The target is an XRE family transcriptional regulator from the Bacillus cereus group. The site is a patch of helices and adjoining loops that mixes hydrophobic and polar side chains, and the binder is a 124-residue nanobody. Nothing here is measured: every structure and every effect on binding is a model's prediction.

Target sequence: MPENKIGNRIKEVRVDILDLRQEDFAKLINIAKSMISLYENGRRKPSRETVENISTISGVSADYIMGISDNKYQNEHNMPQSEKELLNTFNKVKLLPLEQQDKIREVIENILILIDLEKKS

Starting nanobody: QVQLQESGGGLVQAGGSLKLSCTASGLTFIVSIMGWFRQIARKKREFVASIIAAIGKTNYLDSVKGRFIISRDDAKNTLYLQMNSLKPEDTAVYYCAAGLNIMNRKDSSYYNYWGQGTQVTVSS

Residues are numbered sequentially along each chain, without an antibody numbering scheme. CDR1, CDR2 and CDR3 are the nanobody's binding loops. Each step makes one or more swaps in the reference, the best design so far.

## Step 1: position 110

Problem: In CDR3, Tyr110 rests on the target's Asn78, Met79 and Pro80 and hydrogen-bonds to the backbone of the first two. Does swapping tyrosine 110 to phenylalanine reduce predicted affinity?

Solution: No, predicted affinity seems steady, and the starting design remains the reference. Phe110 loses the hydrogen bonds but keeps the packing, which suggests that the hydroxyl adds little.

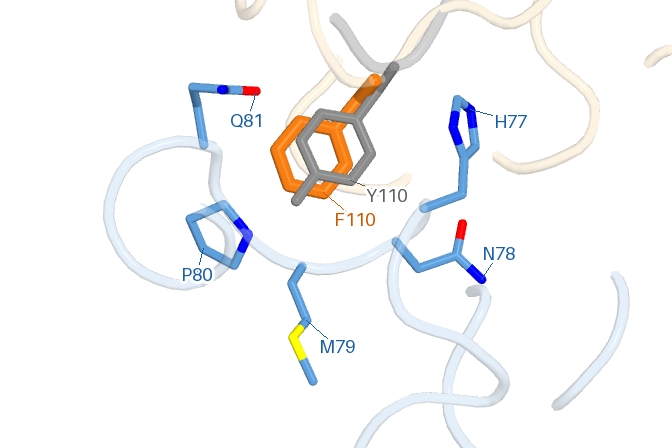
Tyrosine 110 (old side chain, gray) to phenylalanine (new, orange), beside target Asn78, Met79 and Pro80 (blue). Dashes in these pictures mark polar contacts in a single prediction; the description keeps to bonds found in a majority of the models.

## Step 2: positions 32, 102 and 109

Problem: Ser32 in CDR1 has no lasting contact. In CDR3, Ile102 touches target Leu18 and shares a backbone hydrogen bond with target Ile57, while Ser109 grazes target His77. Do serine 32 to arginine, isoleucine 102 to leucine and serine 109 to glutamate strengthen the modelled hold?

Solution: Yes, predicted binding strengthens greatly, and this becomes the reference. Arg32 lies against target Ile57, Leu102 adds packing against target Leu28 and Ile57, and Glu109 has no steady partner. The binder's Met103 gains a backbone hydrogen bond with target Ser58, though it and neighbouring Asn101 lose some packing. Leucine branches farther from the backbone than isoleucine and may fit this hydrophobic patch better, but the three swaps cannot be credited separately.

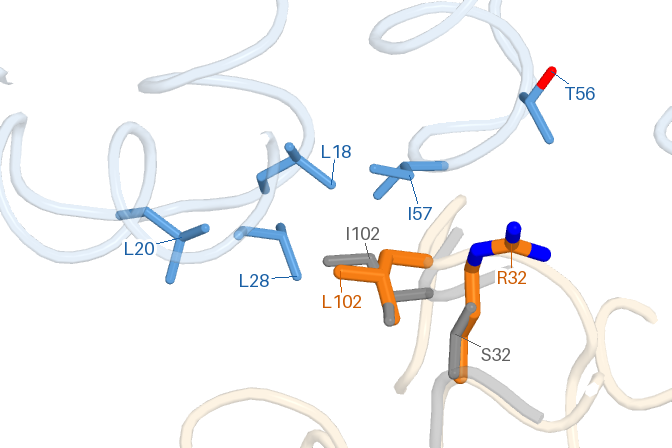
Isoleucine 102 to leucine and serine 32 to arginine, with target Leu18, Leu28 and Ile57.

## Step 3: position 105

Problem: Arg105 in CDR3 hydrogen-bonds to the backbone of target Leu18. Could you say whether arginine 105 to proline is a favourable change for predicted binding?

Solution: No, it is predicted to be unfavourable, so the reference stays. Pro105 only brushes target Ile17. The hydrogen bond is gone, but the cost may instead come from proline's short reach or its restriction of the loop's backbone.

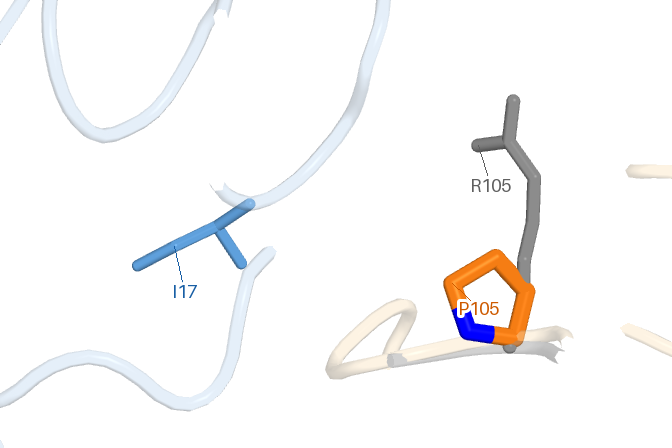
Arginine 105 to proline near target Ile17, with the old binder laid onto the new pose.

## Step 4: positions 54, 102 and 103

Problem: Ala54 in CDR2 grazes target Leu28. Leu102 sits against target Leu18, Leu28 and Ile57, Met103 against target Gly59, Val60 and Tyr73, and both make backbone hydrogen bonds. What impact do alanine 54 to asparagine, leucine 102 to valine and methionine 103 to tyrosine have on computed binding strength?

Solution: Computed binding strength decreases sharply, and the swaps are dropped. The variant cannot be placed reliably on the target, so its contacts are unknown. Valine may be too short and tyrosine too bulky, although no single swap can be blamed.

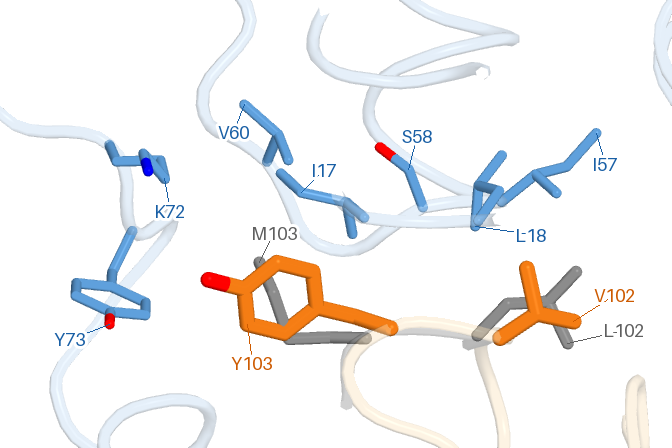
Methionine 103 to tyrosine and leucine 102 to valine, laid onto the earlier pose beside target Leu18, Ile57, Val60 and Tyr73.

## Step 5: positions 101, 102 and 103

Problem: Asn101 in CDR3 lies on target Ser58 and Gly59. Beside it, Leu102 and Met103 supply hydrophobic packing and pair with the target backbone at Ile57 and Ser58. Are asparagine 101 to serine, leucine 102 to phenylalanine and methionine 103 to leucine expected to leave the target bound more firmly than the reference does?

Solution: No, far less firmly in the prediction, and the reference stands. The binder shifts, and Ser101 loses steady contact. Phe102 still meets target Leu18, Leu28 and Ile57, but Leu103 reaches only target Leu18, and both backbone bonds disappear. Arg32 leaves target Ile57, while Arg105 gains a salt bridge and a hydrogen bond with target Asp19. The altered shapes probably push CDR3 out of alignment with the target backbone.

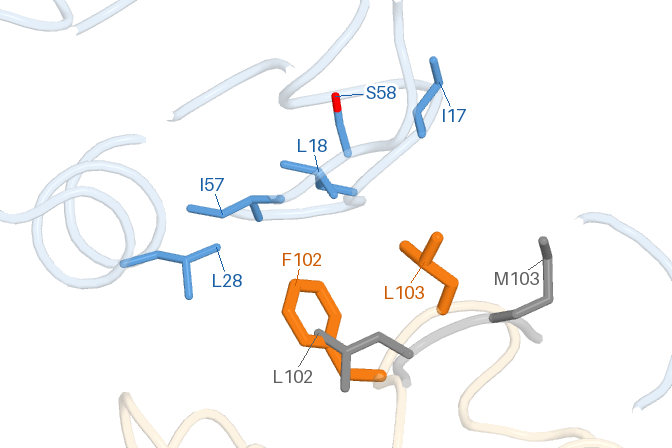
Leucine 102 to phenylalanine and methionine 103 to leucine near target Leu18, Leu28 and Ile57, with the old binder laid onto the new pose.

## Step 6: positions 32, 57 and 109

Problem: Arg32 touches target Ile57, the binder's own Lys57 in CDR2 leans on target Leu20, and Glu109 has no steady partner. Do arginine 32 to isoleucine, lysine 57 to glycine and glutamate 109 to threonine reduce predicted affinity?

Solution: Yes, predicted affinity seems to decrease, and none is kept. Ile32 only skims target Ile57, while Gly57 and Thr109 make no lasting contact. The pose moves: Leu102 stops packing against target Ile57, and Met103 trades its backbone bond with target Ser58 for packing. The long arginine and lysine side chains may help brace CDR3 in position.

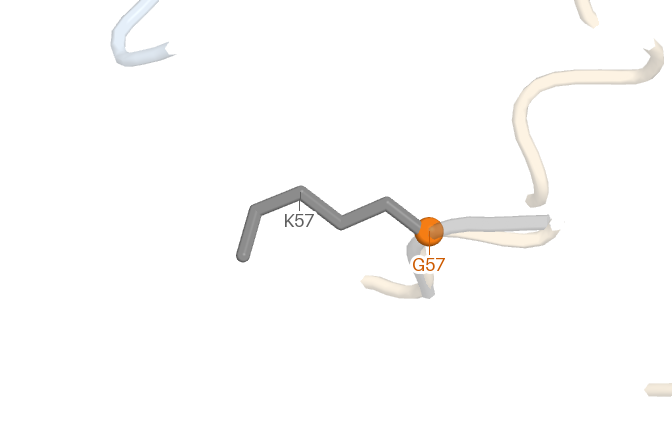
Lysine 57 to glycine, with the old binder laid onto the new pose and no target residue close enough to draw.

## Step 7: position 102

Problem: Leu102 nestles among target Leu18, Leu28 and Ile57, with a backbone bond to the last. Does leucine 102 to proline strengthen the modelled hold?

Solution: No, predicted binding gets weaker, so leucine stays. Pro102 touches only target Leu18, the backbone bonds at binder positions 102 and 103 are lost, and Met103 leaves target Val60. New hydrogen bonds from Arg105 to target Asp19 and from Glu109 to target Ser82 apparently fail to compensate. Proline lacks both an amide hydrogen and leucine's reach, which likely spoils backbone pairing and packing together.

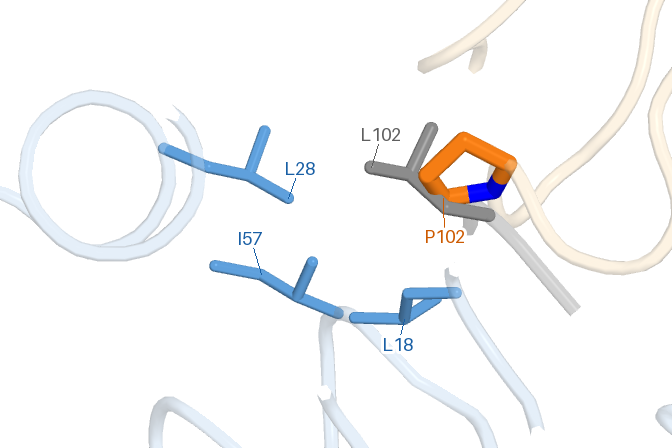
Leucine 102 to proline, with target Leu18, Leu28 and Ile57.

## Step 8: position 105

Problem: Arg105 still hydrogen-bonds to the backbone of target Leu18. Would you say that arginine 105 to phenylalanine is favourable for predicted binding?

Solution: It is predicted to be about neutral, and the reference is unchanged. Phe105 lightly touches target Ile17 and Leu18, without the hydrogen bond. That bond therefore looks dispensable, and proline's earlier cost more likely reflects its shape.

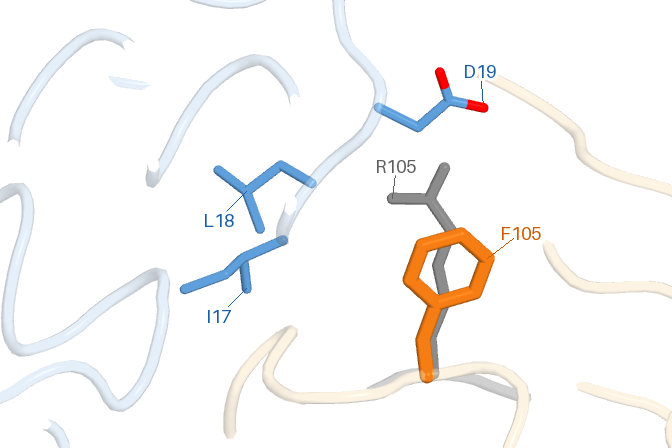
Arginine 105 to phenylalanine, with target Ile17, Leu18 and Asp19.

## Step 9: position 102

Problem: The branched tip of Leu102 meets target Leu18, Leu28 and Ile57. How does leucine 102 to methionine affect computed binding strength?

Solution: Computed binding strength decreases, and the swap is discarded. Met102 keeps the backbone bond and touches target Leu18 and Leu28, but no longer packs against target Ile57. Glu109 gains a hydrogen bond to target Ser82. Hydrophobic character alone seems insufficient: a flexible, unbranched chain may fill this patch less well than leucine.

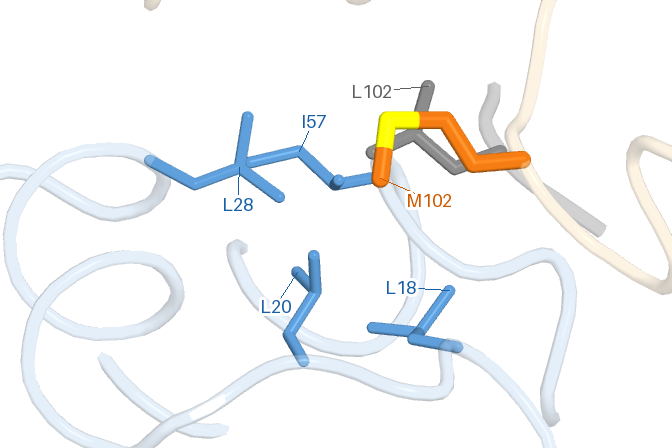
Leucine 102 to methionine, with target Leu18, Leu20, Leu28 and Ile57.

## Step 10: positions 54, 104 and 110

Problem: Ala54 grazes target Leu28, Asn104 in CDR3 has no lasting contact, and Tyr110 now only brushes target Met79. Are alanine 54 to lysine, asparagine 104 to tyrosine and tyrosine 110 to phenylalanine expected to leave the target bound more firmly?

Solution: Yes, more firmly in the prediction, and all three enter the reference. Lys54 lies along target Leu28 and hydrogen-bonds to its backbone and to target Asn30. Tyr104 rests on target Ile17 and pairs with its backbone, while Phe110 covers target Asn78, Met79 and Pro80. Meanwhile, Leu102 leaves target Leu18, and Met103 loses its backbone bond. The gain plausibly comes from a broader interface. The swap at 110 is neutral alone in the starting design, which points toward 54 or 104 without isolating either.

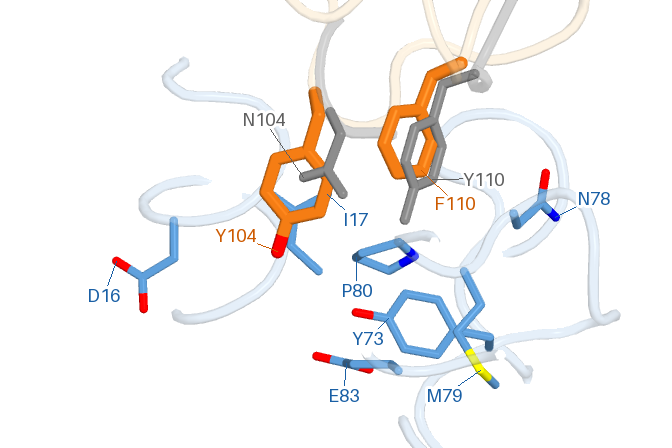
Tyrosine 110 to phenylalanine and asparagine 104 to tyrosine, with target Ile17, Asn78, Met79 and Pro80.

## Step 11: positions 54, 55 and 110

Problem: Lys54 engages target Leu28 and Asn30, its CDR2 neighbour Ile55 presses on target Asp24, Lys27 and Leu28, and Phe110 covers target Asn78 to Pro80. Do lysine 54 to glutamate, isoleucine 55 to asparagine and phenylalanine 110 to asparagine reduce predicted affinity?

Solution: Yes, predicted affinity seems to fall steeply, so the reference holds. No trustworthy pose emerges to explain why. Glutamate cannot donate hydrogen bonds as lysine does, and both asparagines remove hydrophobic surface, so any of the three could contribute.

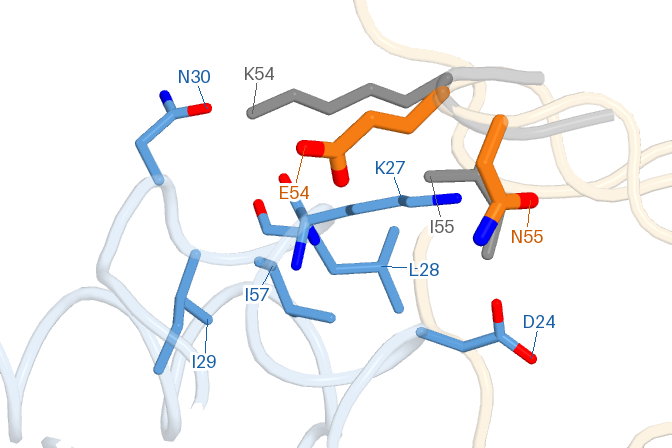
Isoleucine 55 to asparagine and lysine 54 to glutamate, laid onto the earlier pose beside target Asp24, Lys27, Leu28 and Asn30.

## Step 12: position 107

Problem: Asp107 in CDR3 has no steady partner on the target. Does aspartate 107 to arginine strengthen the modelled hold?

Solution: Yes, it strengthens predicted binding and joins the reference. Arg107 has no steady partner either, and Glu109 loses a hydrogen bond to the backbone of target Gln81, so the contacts do not explain the gain. The charge reversal might act through longer-range electrostatics or loop shape.

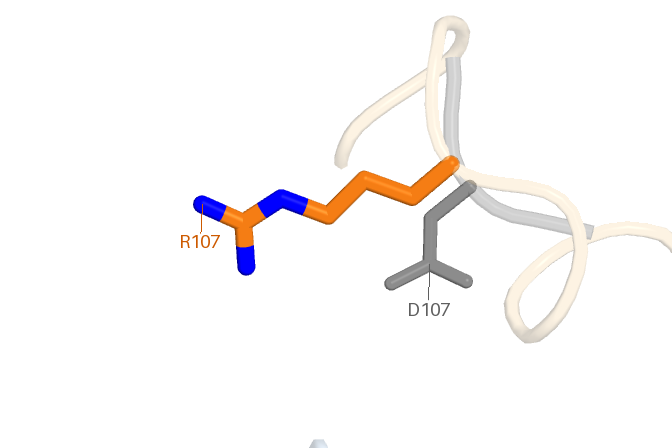
Aspartate 107 to arginine, with no target residue near enough to draw.

## Step 13: position 31

Problem: Val31 in CDR1 makes no lasting target contact. Could you say whether valine 31 to isoleucine favours predicted binding?

Solution: The prediction is neither favourable nor harmful, and valine stays. Ile31 also finds no partner, so its extra carbon probably adds nothing to the interface.

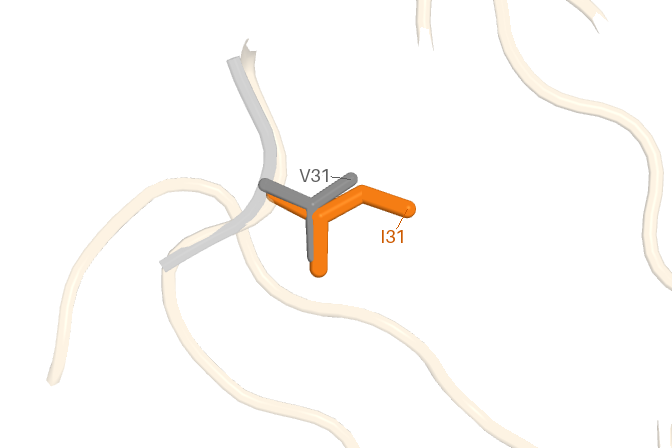
Valine 31 to isoleucine, with no target residue within drawing range.

## Step 14: positions 30, 99 and 105

Problem: Ile30 in CDR1 and Gly99 in CDR3 lack steady contacts, while Arg105 hydrogen-bonds to the backbone of target Leu18 and Asp19. What impact do isoleucine 30 to aspartate, glycine 99 to lysine and arginine 105 to valine have on computed binding strength?

Solution: Computed binding strength decreases, and the reference is retained. None of the new residues holds a target contact. Lys57 moves its salt bridge from target Asp24 to Asp19, and Lys54 gains a bond to the backbone of target Lys27. Leu102 loses packing with target Leu28, as does Met103 with target Ser58. Replacing a glycine or introducing a short, branched valine may distort CDR3, but the effects cannot be separated.

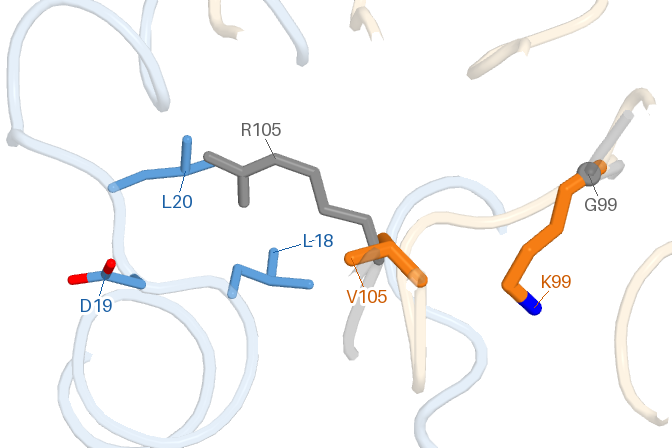
Arginine 105 to valine and glycine 99 to lysine, with target Leu18, Asp19 and Leu20.

## Step 15: position 29

Problem: Phe29 in CDR1 has no persistent contact with the target. Is phenylalanine 29 to serine expected to leave the target bound more firmly than the reference does?

Solution: No, about as firmly in the prediction, and the swap is not carried forward. Ser29 also stays off the interface, which probably explains why such a different side chain is tolerated.

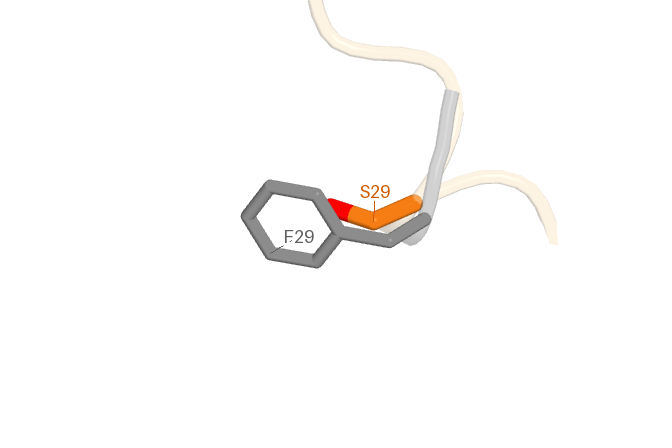
Phenylalanine 29 to serine, with no target residue close enough to show.

## What the predictions favour

The best design overall is the reference from step 12, predicted to bind far better than the start. It carries Arg32, Lys54, Leu102, Tyr104, Arg107, Glu109 and Phe110.

Its sequence: QVQLQESGGGLVQAGGSLKLSCTASGLTFIVRIMGWFRQIARKKREFVASIIAKIGKTNYLDSVKGRFIISRDDAKNTLYLQMNSLKPEDTAVYYCAAGLNLMYRKRSEFYNYWGQGTQVTVSS

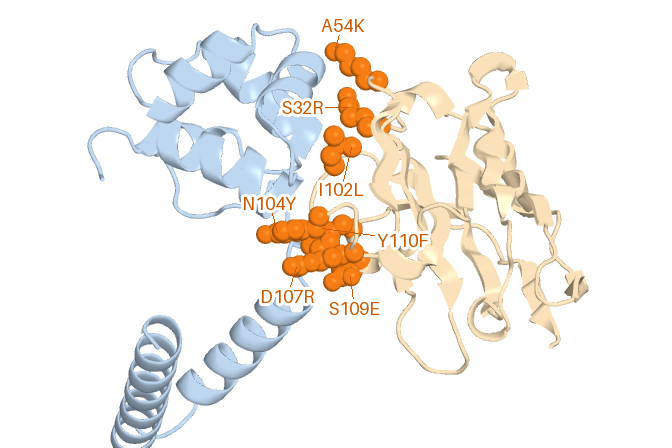
The whole final complex, with the target pale blue, the binder pale orange and side chains that differ from the start as orange spheres.

The predictions favour a CDR3 that combines hydrophobic packing with hydrogen bonds to the target backbone. The clearest preference is for leucine at binder position 102, against target Leu28 and Ile57. Around it, Asn101 lies on target Ser58 and Gly59, flexible Met103 reaches target Ile17, Val60 and Tyr73, and aromatic Tyr104 rests on target Ile17. These three are only ever changed alongside other swaps, so their individual value is less certain. Binder position 105 accepts arginine or phenylalanine, 110 accepts tyrosine or phenylalanine near target Pro80, and 107 does better with arginine than aspartate despite having no steady contact.

In CDR2, the favoured design places hydrophobic Ile55 against target Leu28, flanked by long hydrogen-bond donors: Lys54 for target Leu28 and Asn30, and Lys57 for target Asp24.

The predictions argue against proline at binder positions 102 or 105 and methionine at 102. The largest predicted losses come from reshaping 102 and 103 together with another swap, or from making 54 acidic while making 55 and 110 polar.